A helical minibinder against a bacterial DUF302 domain-containing protein

The surface that the binder covers on this bacterial DUF302 domain-containing protein is built from two stretches of chain. One runs from a helix with charged side chains through a glycine-containing turn into a strand. The other is mostly helical and presents proline, phenylalanine, leucine and methionine among polar neighbours. The 90-residue binder lays its first and third helices across both.

Target sequence: MESNDKYGIKRAVPLAFEEALEKTKEALKAEGFGVLTEIDLKAKFKEKLDEDFGSYVILGACNPQYAFEALGKDMDIGLLLPCNVVVYEENSSTVVAAIDAKKMLSVTGSDELEQFAGDVNEMLRRAIESI

Starting binder sequence: GPLSPSEELNRAWVAEIVAFLRRKLLQLRGDEFVSPEDRAEAEELIAIADTGKVDEALIWTIMLRMAGIQNRAYQRRQRRARALGLPPVQ

Computed backbone of the complex, before any changes:
Amino acid sequence: MESNDKYGIKRAVPLAFEEALEKTKEALKAEGFGVLTEIDLKAKFKEKLDEDFGSYVILGACNPQYAFEALGKDMDIGLLLPCNVVVYEENSSTVVAAIDAKKMLSVTGSDELEQFAGDVNEMLRRAIESI
Amino acid sequence: GPLSPSEELNRAWVAEIVAFLRRKLLQLRGDEFVSPEDRAEAEELIAIADTGKVDEALIWTIMLRMAGIQNRAYQRRQRRARALGLPPVQ
């Protein structure tokens, strides 16, 4: 079930974690996003803190065309890139959630970047819905 | 062996992005606000794009170096506009 909340678009999928993670990356690529970063929090909590943590991955997704245009006018926009997409286990399903790019980029006060953010949100929405 | 669906998507994505980046690099050739040093870098990046051997990691490198060139040219254009009493330019 898809939902909007104060951070972005969130959907629980009836897939095992590893399958959901793979399909998320494919769906993002199909919408033009490359994955720049991948942070495995379960592994990090075990490694750094000796704590058992559920499966949780943070993906940094970025569309190079939009990033080029934004960085070309303001190098500090890198403080707001890439778009985070999280994948984590919850009970017998997996949650996929993507940042609301309009909320994220609203701090810039730039009408141009807010228009780009609208496009990015639609791309992320379609990606999550296709999983 | 044959490519997986994910590998096929990545190949198509790479090809599309390389074409976009190359088109933008060619536009930088005609931009008077691109310094001689940045023009040399743009030519280097065009040569890399034309190798046919660009993978996803290299795309991010090319994009970032191009964005730097574009940003420096944009800032020079704004500075000239301000010096002439003109409004900000695109």
């Amino acid at each position: 079930m898809e939902s909007n909340d104060k951070y972005g678009i969130k959907r629980a999928v009836p897939l095992a974690f590893e399958e959901a993670l793979e399909k998320t990356k494919e769906a993002l690529k199909a919408e033009g996003f490359g994955v720049l970063t991948e942070i495995d929090l379960k592994a990090k909590f075990k490694e750094k803190l000796d704590e058992d943590f559920g499966s949780y991955v943070i993906l940094g997704a970025c569309n190079p065309q939009y990033a080029f245009e934004a960085l070309g006018k303001d190098m500090d926009i890198g403080l707001l890139l890439p778009c985070n997409v999280v994948v984590y286990e919850e009970n017998s399903s997996t949650v996929v959630a993507a940042i609301d790019a309009k909320k994220m980029l609203s701090v810039t006060g730039s009408d141009e970047l807010e228009q780009f953010a609208g496009d990015v949100n639609e791309m992320l929405r379609r990606a999550i819905e296709s999983i | 062996g044959p490519l997986s669906p994910s590998e096929e998507l990545n190949r198509a994505w790479v090809a599309e992005i390389v074409a976009f980046l190359r088109r933008k690099l060619l536009q930088l050739r005609g931009d008077e606000f691109v310094s001689p040093e940045d023009r040399a870098e743009a030519e280097e990046l065009i040569a890399i794009a034309d190798t046919g051997k660009v993978d996803e990691a290299l795309i991010w490198t090319i994009m970032l170096r191009m964005a730097g060139i574009q940003n420096r040219a944009y800032q020079r254009r704004q500075r000239r506009a301000r010096a002439l009493g003109l409004p900000p330019v695109q």

All structures and changes in binding described here come from a model's predictions, not from laboratory measurement. Each candidate is made by editing the best design so far and is compared with it.

The first candidate carries A67I, in the binder's third helix, where alanine rests against target L71. Computed binding goes down sharply. Isoleucine reaches target F68, L71 and M75, but binder M63 loses target L71, binder Q70 loses target G72, and the hydrogen bond between the backbones of binder N71 and target G72 disappears. The larger side chain probably props the helix away from the surface.

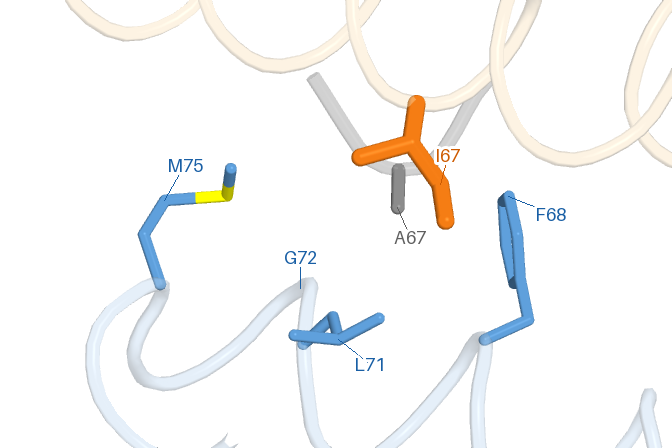
A67I beside target F68, L71, G72 and M75, with the old side chain gray, the new one orange and target residues blue. Dashes in these pictures mark polar contacts in a single prediction; some don't hold up in repeat predictions, and the text doesn't count them.

In F20I/E56V/W60Y, the original phenylalanine lies against target Q65 and F68, the glutamate forms a salt bridge with target K29, and the tryptophan covers target G34, L36, C62 and P64. This candidate is predicted to bind far worse, and the model cannot place it reliably. Removing a charge pair while shrinking two aromatic side chains may cost too much at once.

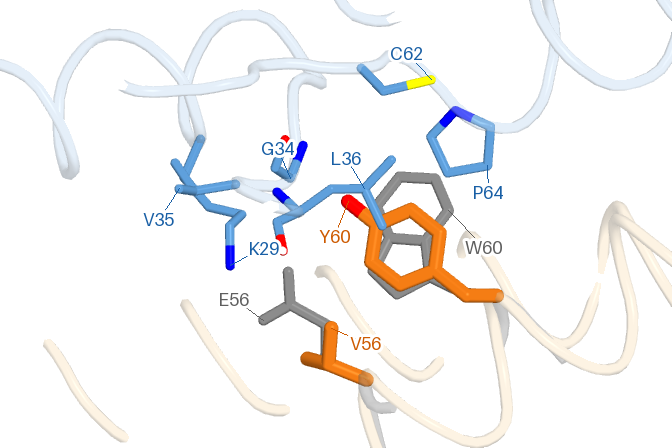
W60Y and E56V, laid onto the earlier design's pose, near target K29, G34, L36, C62 and P64.

S6T/Q75L alters opposite ends of the interface, where serine touches target E26 and glutamine grazes target K73. The pair is predicted to be very damaging. Threonine gains a hydrogen bond to target E26, leucine finds no lasting partner, and binder Y74 loses target K73. These small shifts do not explain so large a drop.

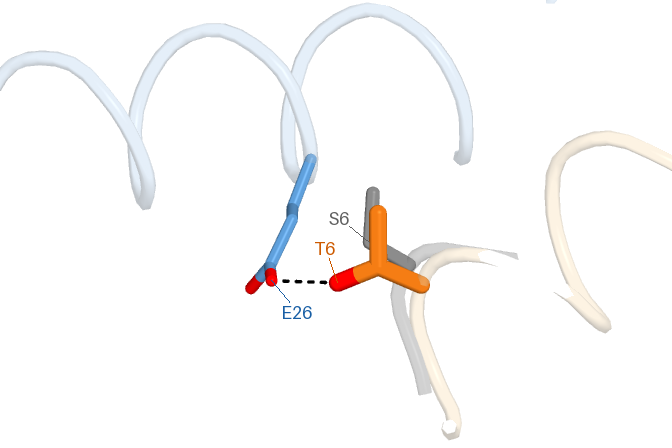
S6T next to target E26.

W60F/M66V/Y74Q changes three residues of the third helix: the tryptophan over target L36 and its neighbours, a methionine on target F68 and a tyrosine on target K73. Computed binding is about level, and the edits are not kept. Phenylalanine and valine retain their predecessors' partners, while glutamine has no stable one. A smaller aromatic ring seems able to cover the tryptophan's patch, though contacts gained and lost elsewhere may offset each other.

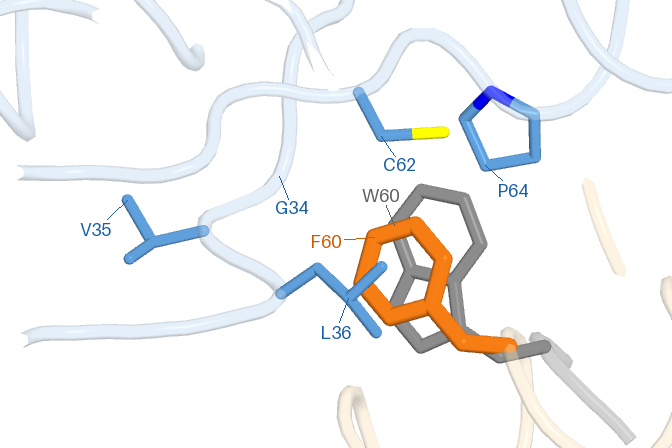
W60F against target G34, V35, L36, C62 and P64.

I17N replaces a first-helix isoleucine that lies against target P64 and Q65. The candidate is predicted to bind better and becomes the best design so far. Asparagine still touches the proline and adds a hydrogen bond to target Q65. An amide probably suits this polar neighbour better than a hydrocarbon does, since it can both donate and accept hydrogen bonds.

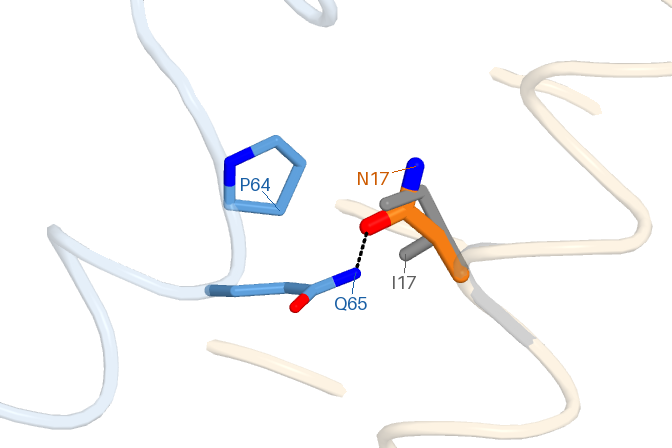
I17N with target P64 and Q65.

Next comes N10I/I59Y/L64V. Before editing, the asparagine hydrogen-bonds to target K29, the isoleucine sits on target P64, and the leucine brushes target L71. By the model, this candidate is much less likely to bind. The hydrogen bond is gone, and although tyrosine stays on the proline, binder M63 loses target P64, A67 and L71. The bulky ring may displace that methionine, but the three edits cannot be separated.

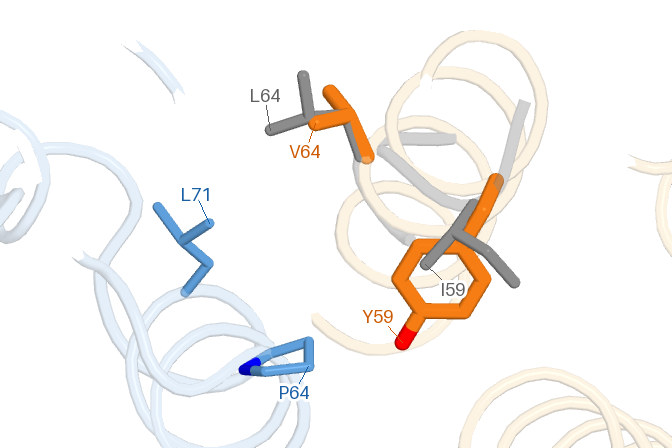
I59Y and L64V near target P64 and L71.

A67V/Y74N edits the alanine on target L71 and a tyrosine that now only skims target G72 and K73. The pair is predicted to be tolerated, with no gain, and is set aside. Valine reaches target F68, L71 and M75, and asparagine grazes target G72. A few contacts lapse elsewhere, but the backbone bond from binder N71 to target G72 survives. Valine, one carbon smaller than isoleucine, may be near the limit of the available space.

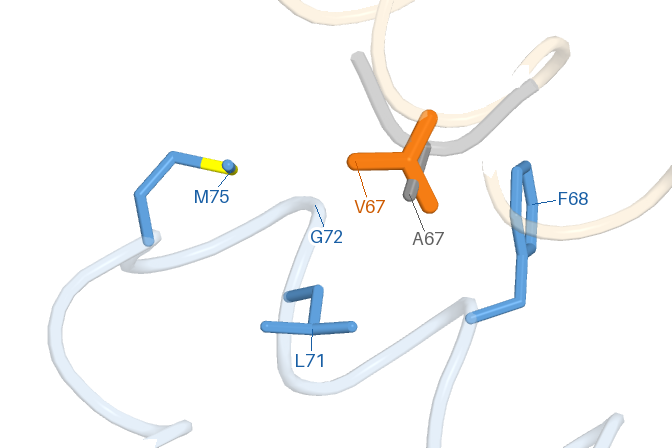
A67V among target F68, L71, G72 and M75.

N17L/W60T/N71Y replaces the asparagine bonded to target Q65, the tryptophan spanning target G34, L36, C62 and P64, and the asparagine bonded to the backbone of target G72. The candidate is far inferior by the score. No dependable arrangement of the complex emerges, plausibly because a broad nonpolar contact and two hydrogen-bonding amides are removed together.

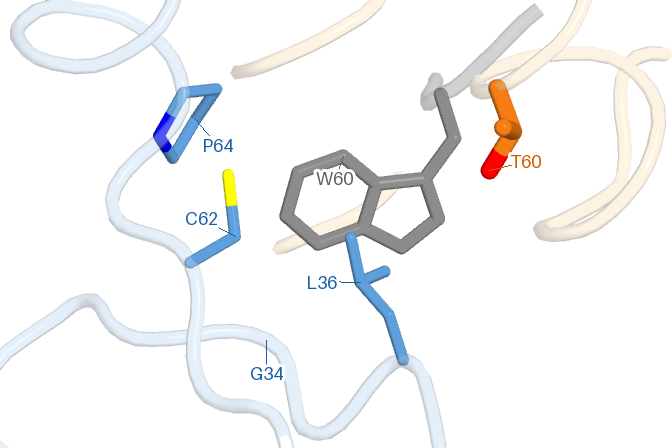
W60T with target G34, L36, C62 and P64.

In F20Y/Y74E, the original phenylalanine contacts target Q65 and F68, while the tyrosine lies loosely by target G72 and K73. Predicted binding hardly moves, so the best design so far stands. The new tyrosine keeps the ring contacts and hydrogen-bonds to target E69, and glutamate only brushes target G72. Loss of the bond between the backbones of binder N71 and target G72 may cancel any benefit.

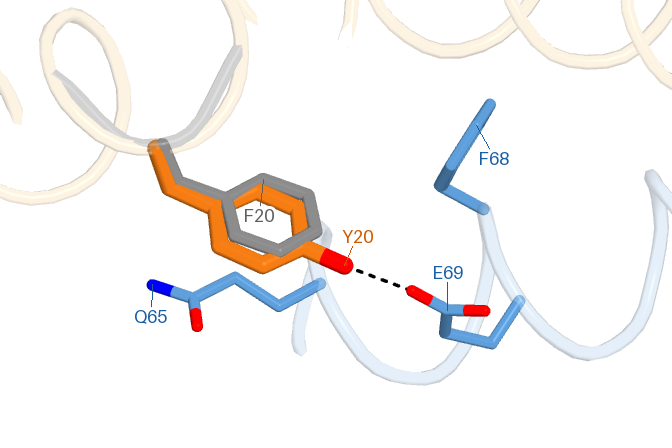
F20Y beside target Q65, F68 and E69.

N17D/F20H/M66L changes the asparagine at target P64 and Q65, along with the phenylalanine and methionine that both touch target F68. Computed binding falls steeply, and the binder's position becomes uncertain. A new negative charge and a more polar ring may be poorly accommodated beside the target's proline and phenylalanine, though no single edit can be blamed.

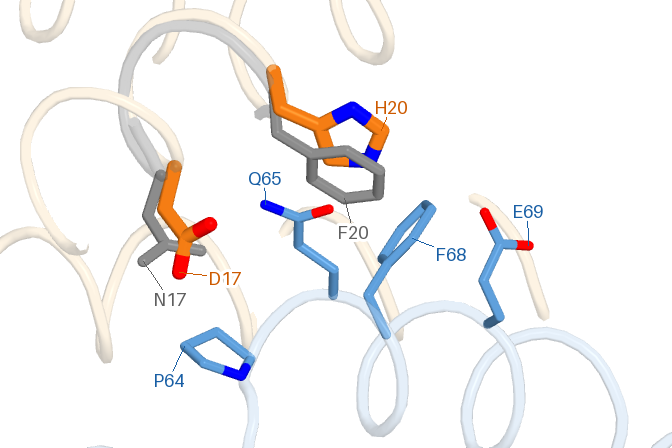
F20H and N17D, laid onto the earlier design's pose, with target P64, Q65, F68 and E69.

K24Q/M63R/Q75I involves a lysine that lies on target F68 and pairs with target E69, a methionine nestled among target P64, A67, F68 and L71, and the glutamine near target K73. The set is predicted to be severely damaging, with no trustworthy placement of the binder. Likely causes are the removal of a salt bridge and the cost of burying a charged arginine in a nonpolar hollow.

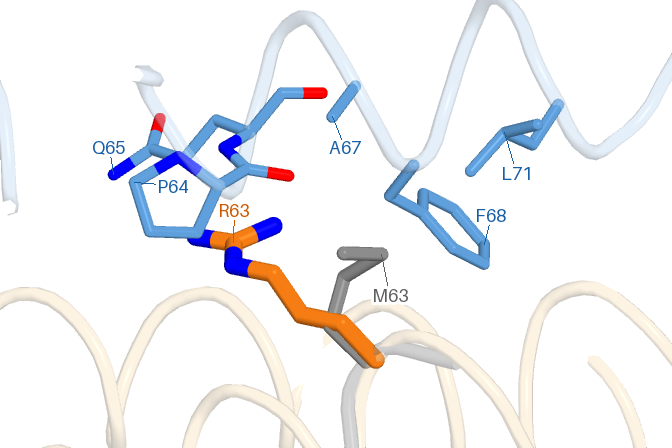
M63R, laid onto the earlier design's pose, among target P64, A67, F68 and L71.

W13F/N71Q edits two residues that hydrogen-bond to the target's backbone: tryptophan to target G32, while lying across the surrounding turn, and asparagine to target G72. The candidate is predicted to bind worse. Phenylalanine still covers the turn but has no ring NH to donate, and glutamine retains only the contact with target M75. The lost hydrogen bonds probably contribute, as may looser packing by binder W60 and M63.

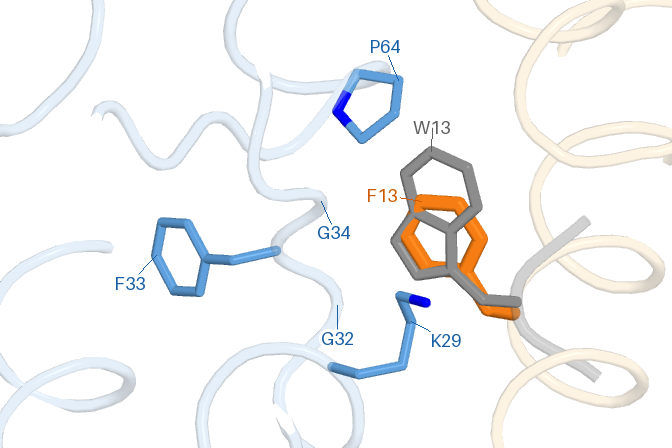
W13F over target K29, G32, F33, G34 and P64.

G30A/W60H combines a first-helix glycine that has no regular target partner with the tryptophan on target G34, L36, C62 and P64. Computed binding goes up, and both edits are carried forward. Histidine touches only target L36 and C62. Binder E56 gains a hydrogen bond to the backbone of target V35, while binder N17 loses its bond to target Q65. The contacts do not clearly explain the gain; alanine may steady the helix, but its effect is not isolated.

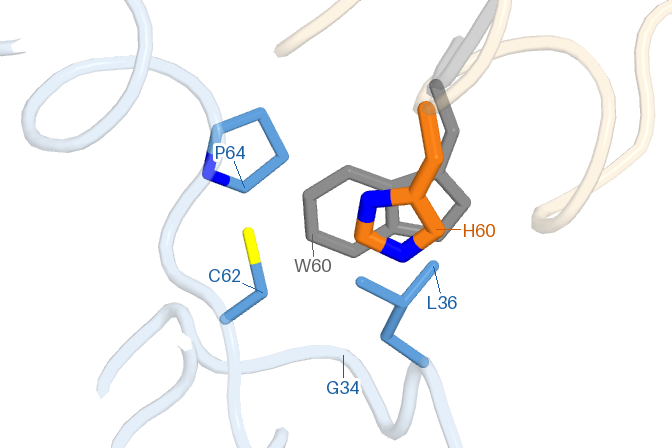
W60H against target G34, L36, C62 and P64.

E16H replaces a first-helix glutamate in marginal contact with target Q65. The model rates this candidate much less likely to bind. Histidine makes no persistent contact and the other contacts stay the same, so they leave the result unexplained. The negative charge may matter indirectly.

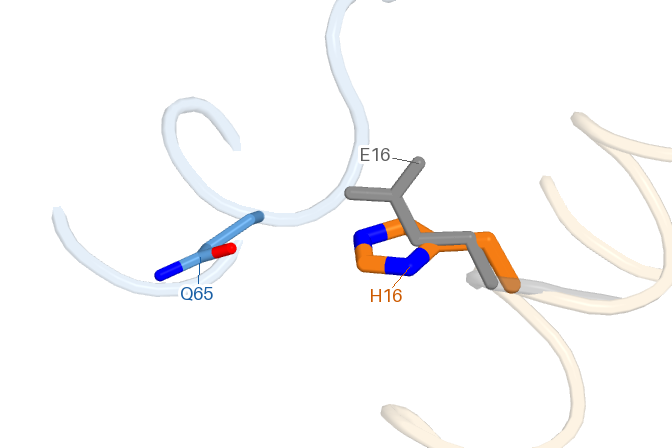
E16H near target Q65.

L9A/E16S/H60W changes a leucine resting on target E26 and A30, the same glutamate by target Q65, and the histidine on target L36 and C62. The result is inferior by the score. Tryptophan regains target G34 and P64, and both the serine and binder N17 hydrogen-bond to target Q65. Alanine, however, falls short of the target, and binder I59 leaves target P64. Lost packing or lost charge may outweigh the new bonds.

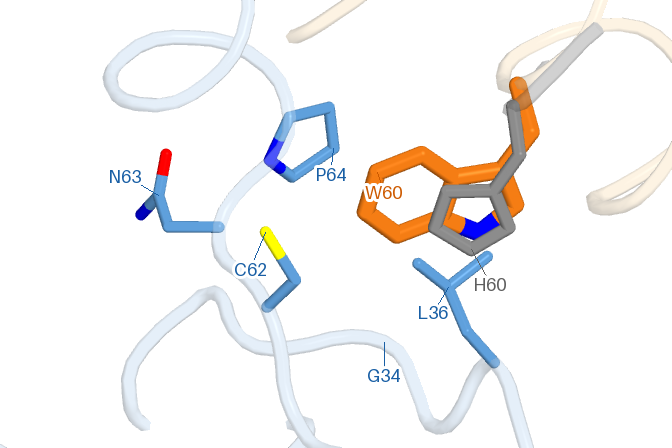
H60W with target G34, L36, C62, N63 and P64.

K24L/M63I/M66K edits three residues that surround target F68, with the lysine also pairing with target E69. Computed binding drops a long way, and the model settles on no reliable complex. Plausibly, the positive charge is moved from its acidic partner to a nonpolar surface, while branched isoleucine fits the hollow less readily than flexible methionine.

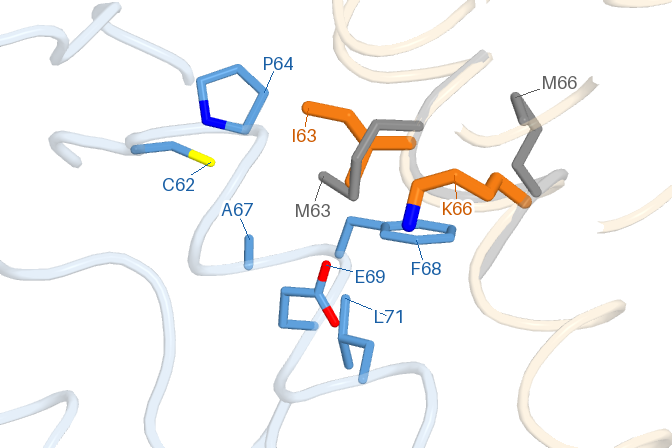
M63I and M66K, laid onto the earlier design's pose, near target P64, A67, F68, E69 and L71.

In H60W/M66A/Q70A, the outgoing histidine touches target L36 and C62, the methionine target F68, and the glutamine target F68 and G72. The combination is predicted to be advantageous and becomes the best design so far. Tryptophan again extends to target G34 and P64, and both alanines still touch target F68. Binder N17 recovers its bond to target Q65, binder M63 regains target L71, and binder N71 adds a hydrogen bond to that leucine's backbone. Shorter side chains may let the helix seat more closely, though the credit cannot be divided among the edits.

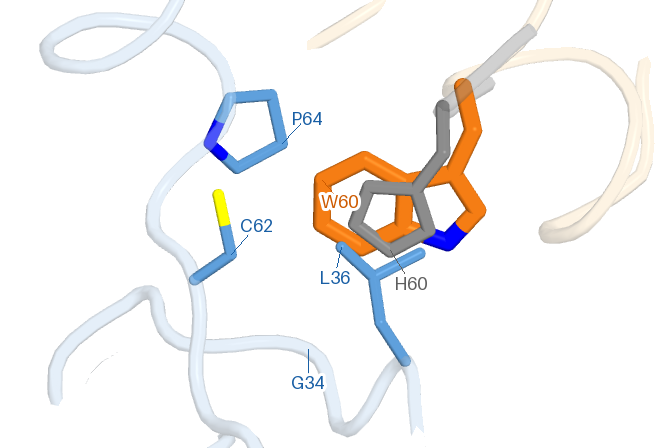
H60W over target G34, L36, C62 and P64.

W13A replaces the tryptophan that covers target K29, G32, F33, G34 and P64 and bonds to the backbone of target G32. Computed binding goes down. Alanine only skims the turn, and binder N10 and E56 lose their polar links to target K29, although binder N17 takes up a bond to target G32. The large ring probably both covers the turn and helps position the target's lysine.

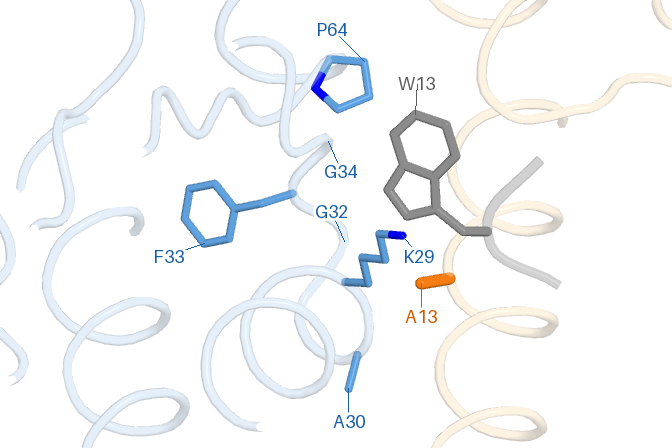
W13A beside target K29, A30, G32, F33, G34 and P64.

A70L/Y74D changes an alanine on target F68 and the tyrosine on target K73. The candidate is predicted to bind about equally well and is not kept. Leucine touches target F68 and G72, aspartate forms no salt bridge with target K73, and the bond between the backbones of binder N71 and target G72 is lost. This end of the helix appears to accept varied side chains, with added packing perhaps balancing the losses.

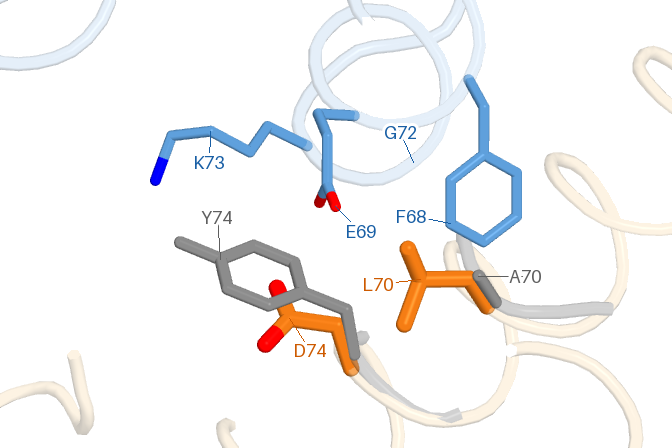
A70L and Y74D with target F68, E69, G72 and K73.

The best design overall is the one produced by H60W/M66A/Q70A. It differs from the start by I17N/G30A/M66A/Q70A, with position 60 back to tryptophan. It is predicted to bind far better than the start, and the model is confident of its interface.

Final binder sequence: GPLSPSEELNRAWVAENVAFLRRKLLQLRADEFVSPEDRAEAEELIAIADTGKVDEALIWTIMLRAAGIANRAYQRRQRRARALGLPPVQ

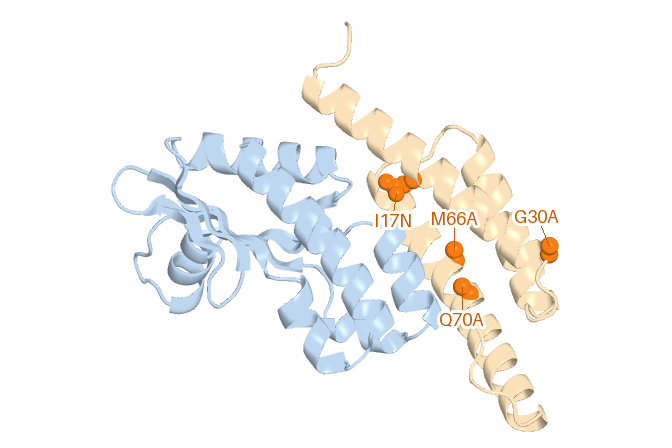
The whole final complex, with the target pale blue, the binder pale orange and the side chains that differ from the start as orange spheres.

Against this target, the predictions favor a nonpolar centre edged with well-placed polar groups. On the binder's first helix, that means tryptophan at 13 to cover the turn at target G32 and bond to its backbone, asparagine at 17 for target Q65, and phenylalanine or tyrosine at 20 against target F68. On the third helix, position 60 favors an aromatic ring over target L36 and C62. Tryptophan serves in the best design, and phenylalanine and histidine are accepted in combination with other edits, although the candidate containing tyrosine fares badly. Methionine at 63 fills the hollow between target P64 and L71, and asparagine at 71 holds the backbone of target G72. The best design also keeps binder L9 on the helix bearing target E26, binder N10 and E56 paired with target K29, and binder K24 paired with target E69. Apart from positions 13 and 17, these preferences rest on combined edits.

Where the third helix passes target F68 and L71, the predictions favor alanine at binder positions 66, 67 and 70, with some room for larger residues, while position 74 accepts several polar replacements. They argue directly against isoleucine at 67, alanine at 13 and histidine at 16. Less directly, they argue against new charges at 17, 63 or 66, against giving up either salt bridge, and against assuming that a residue at the rim of the interface is free to change.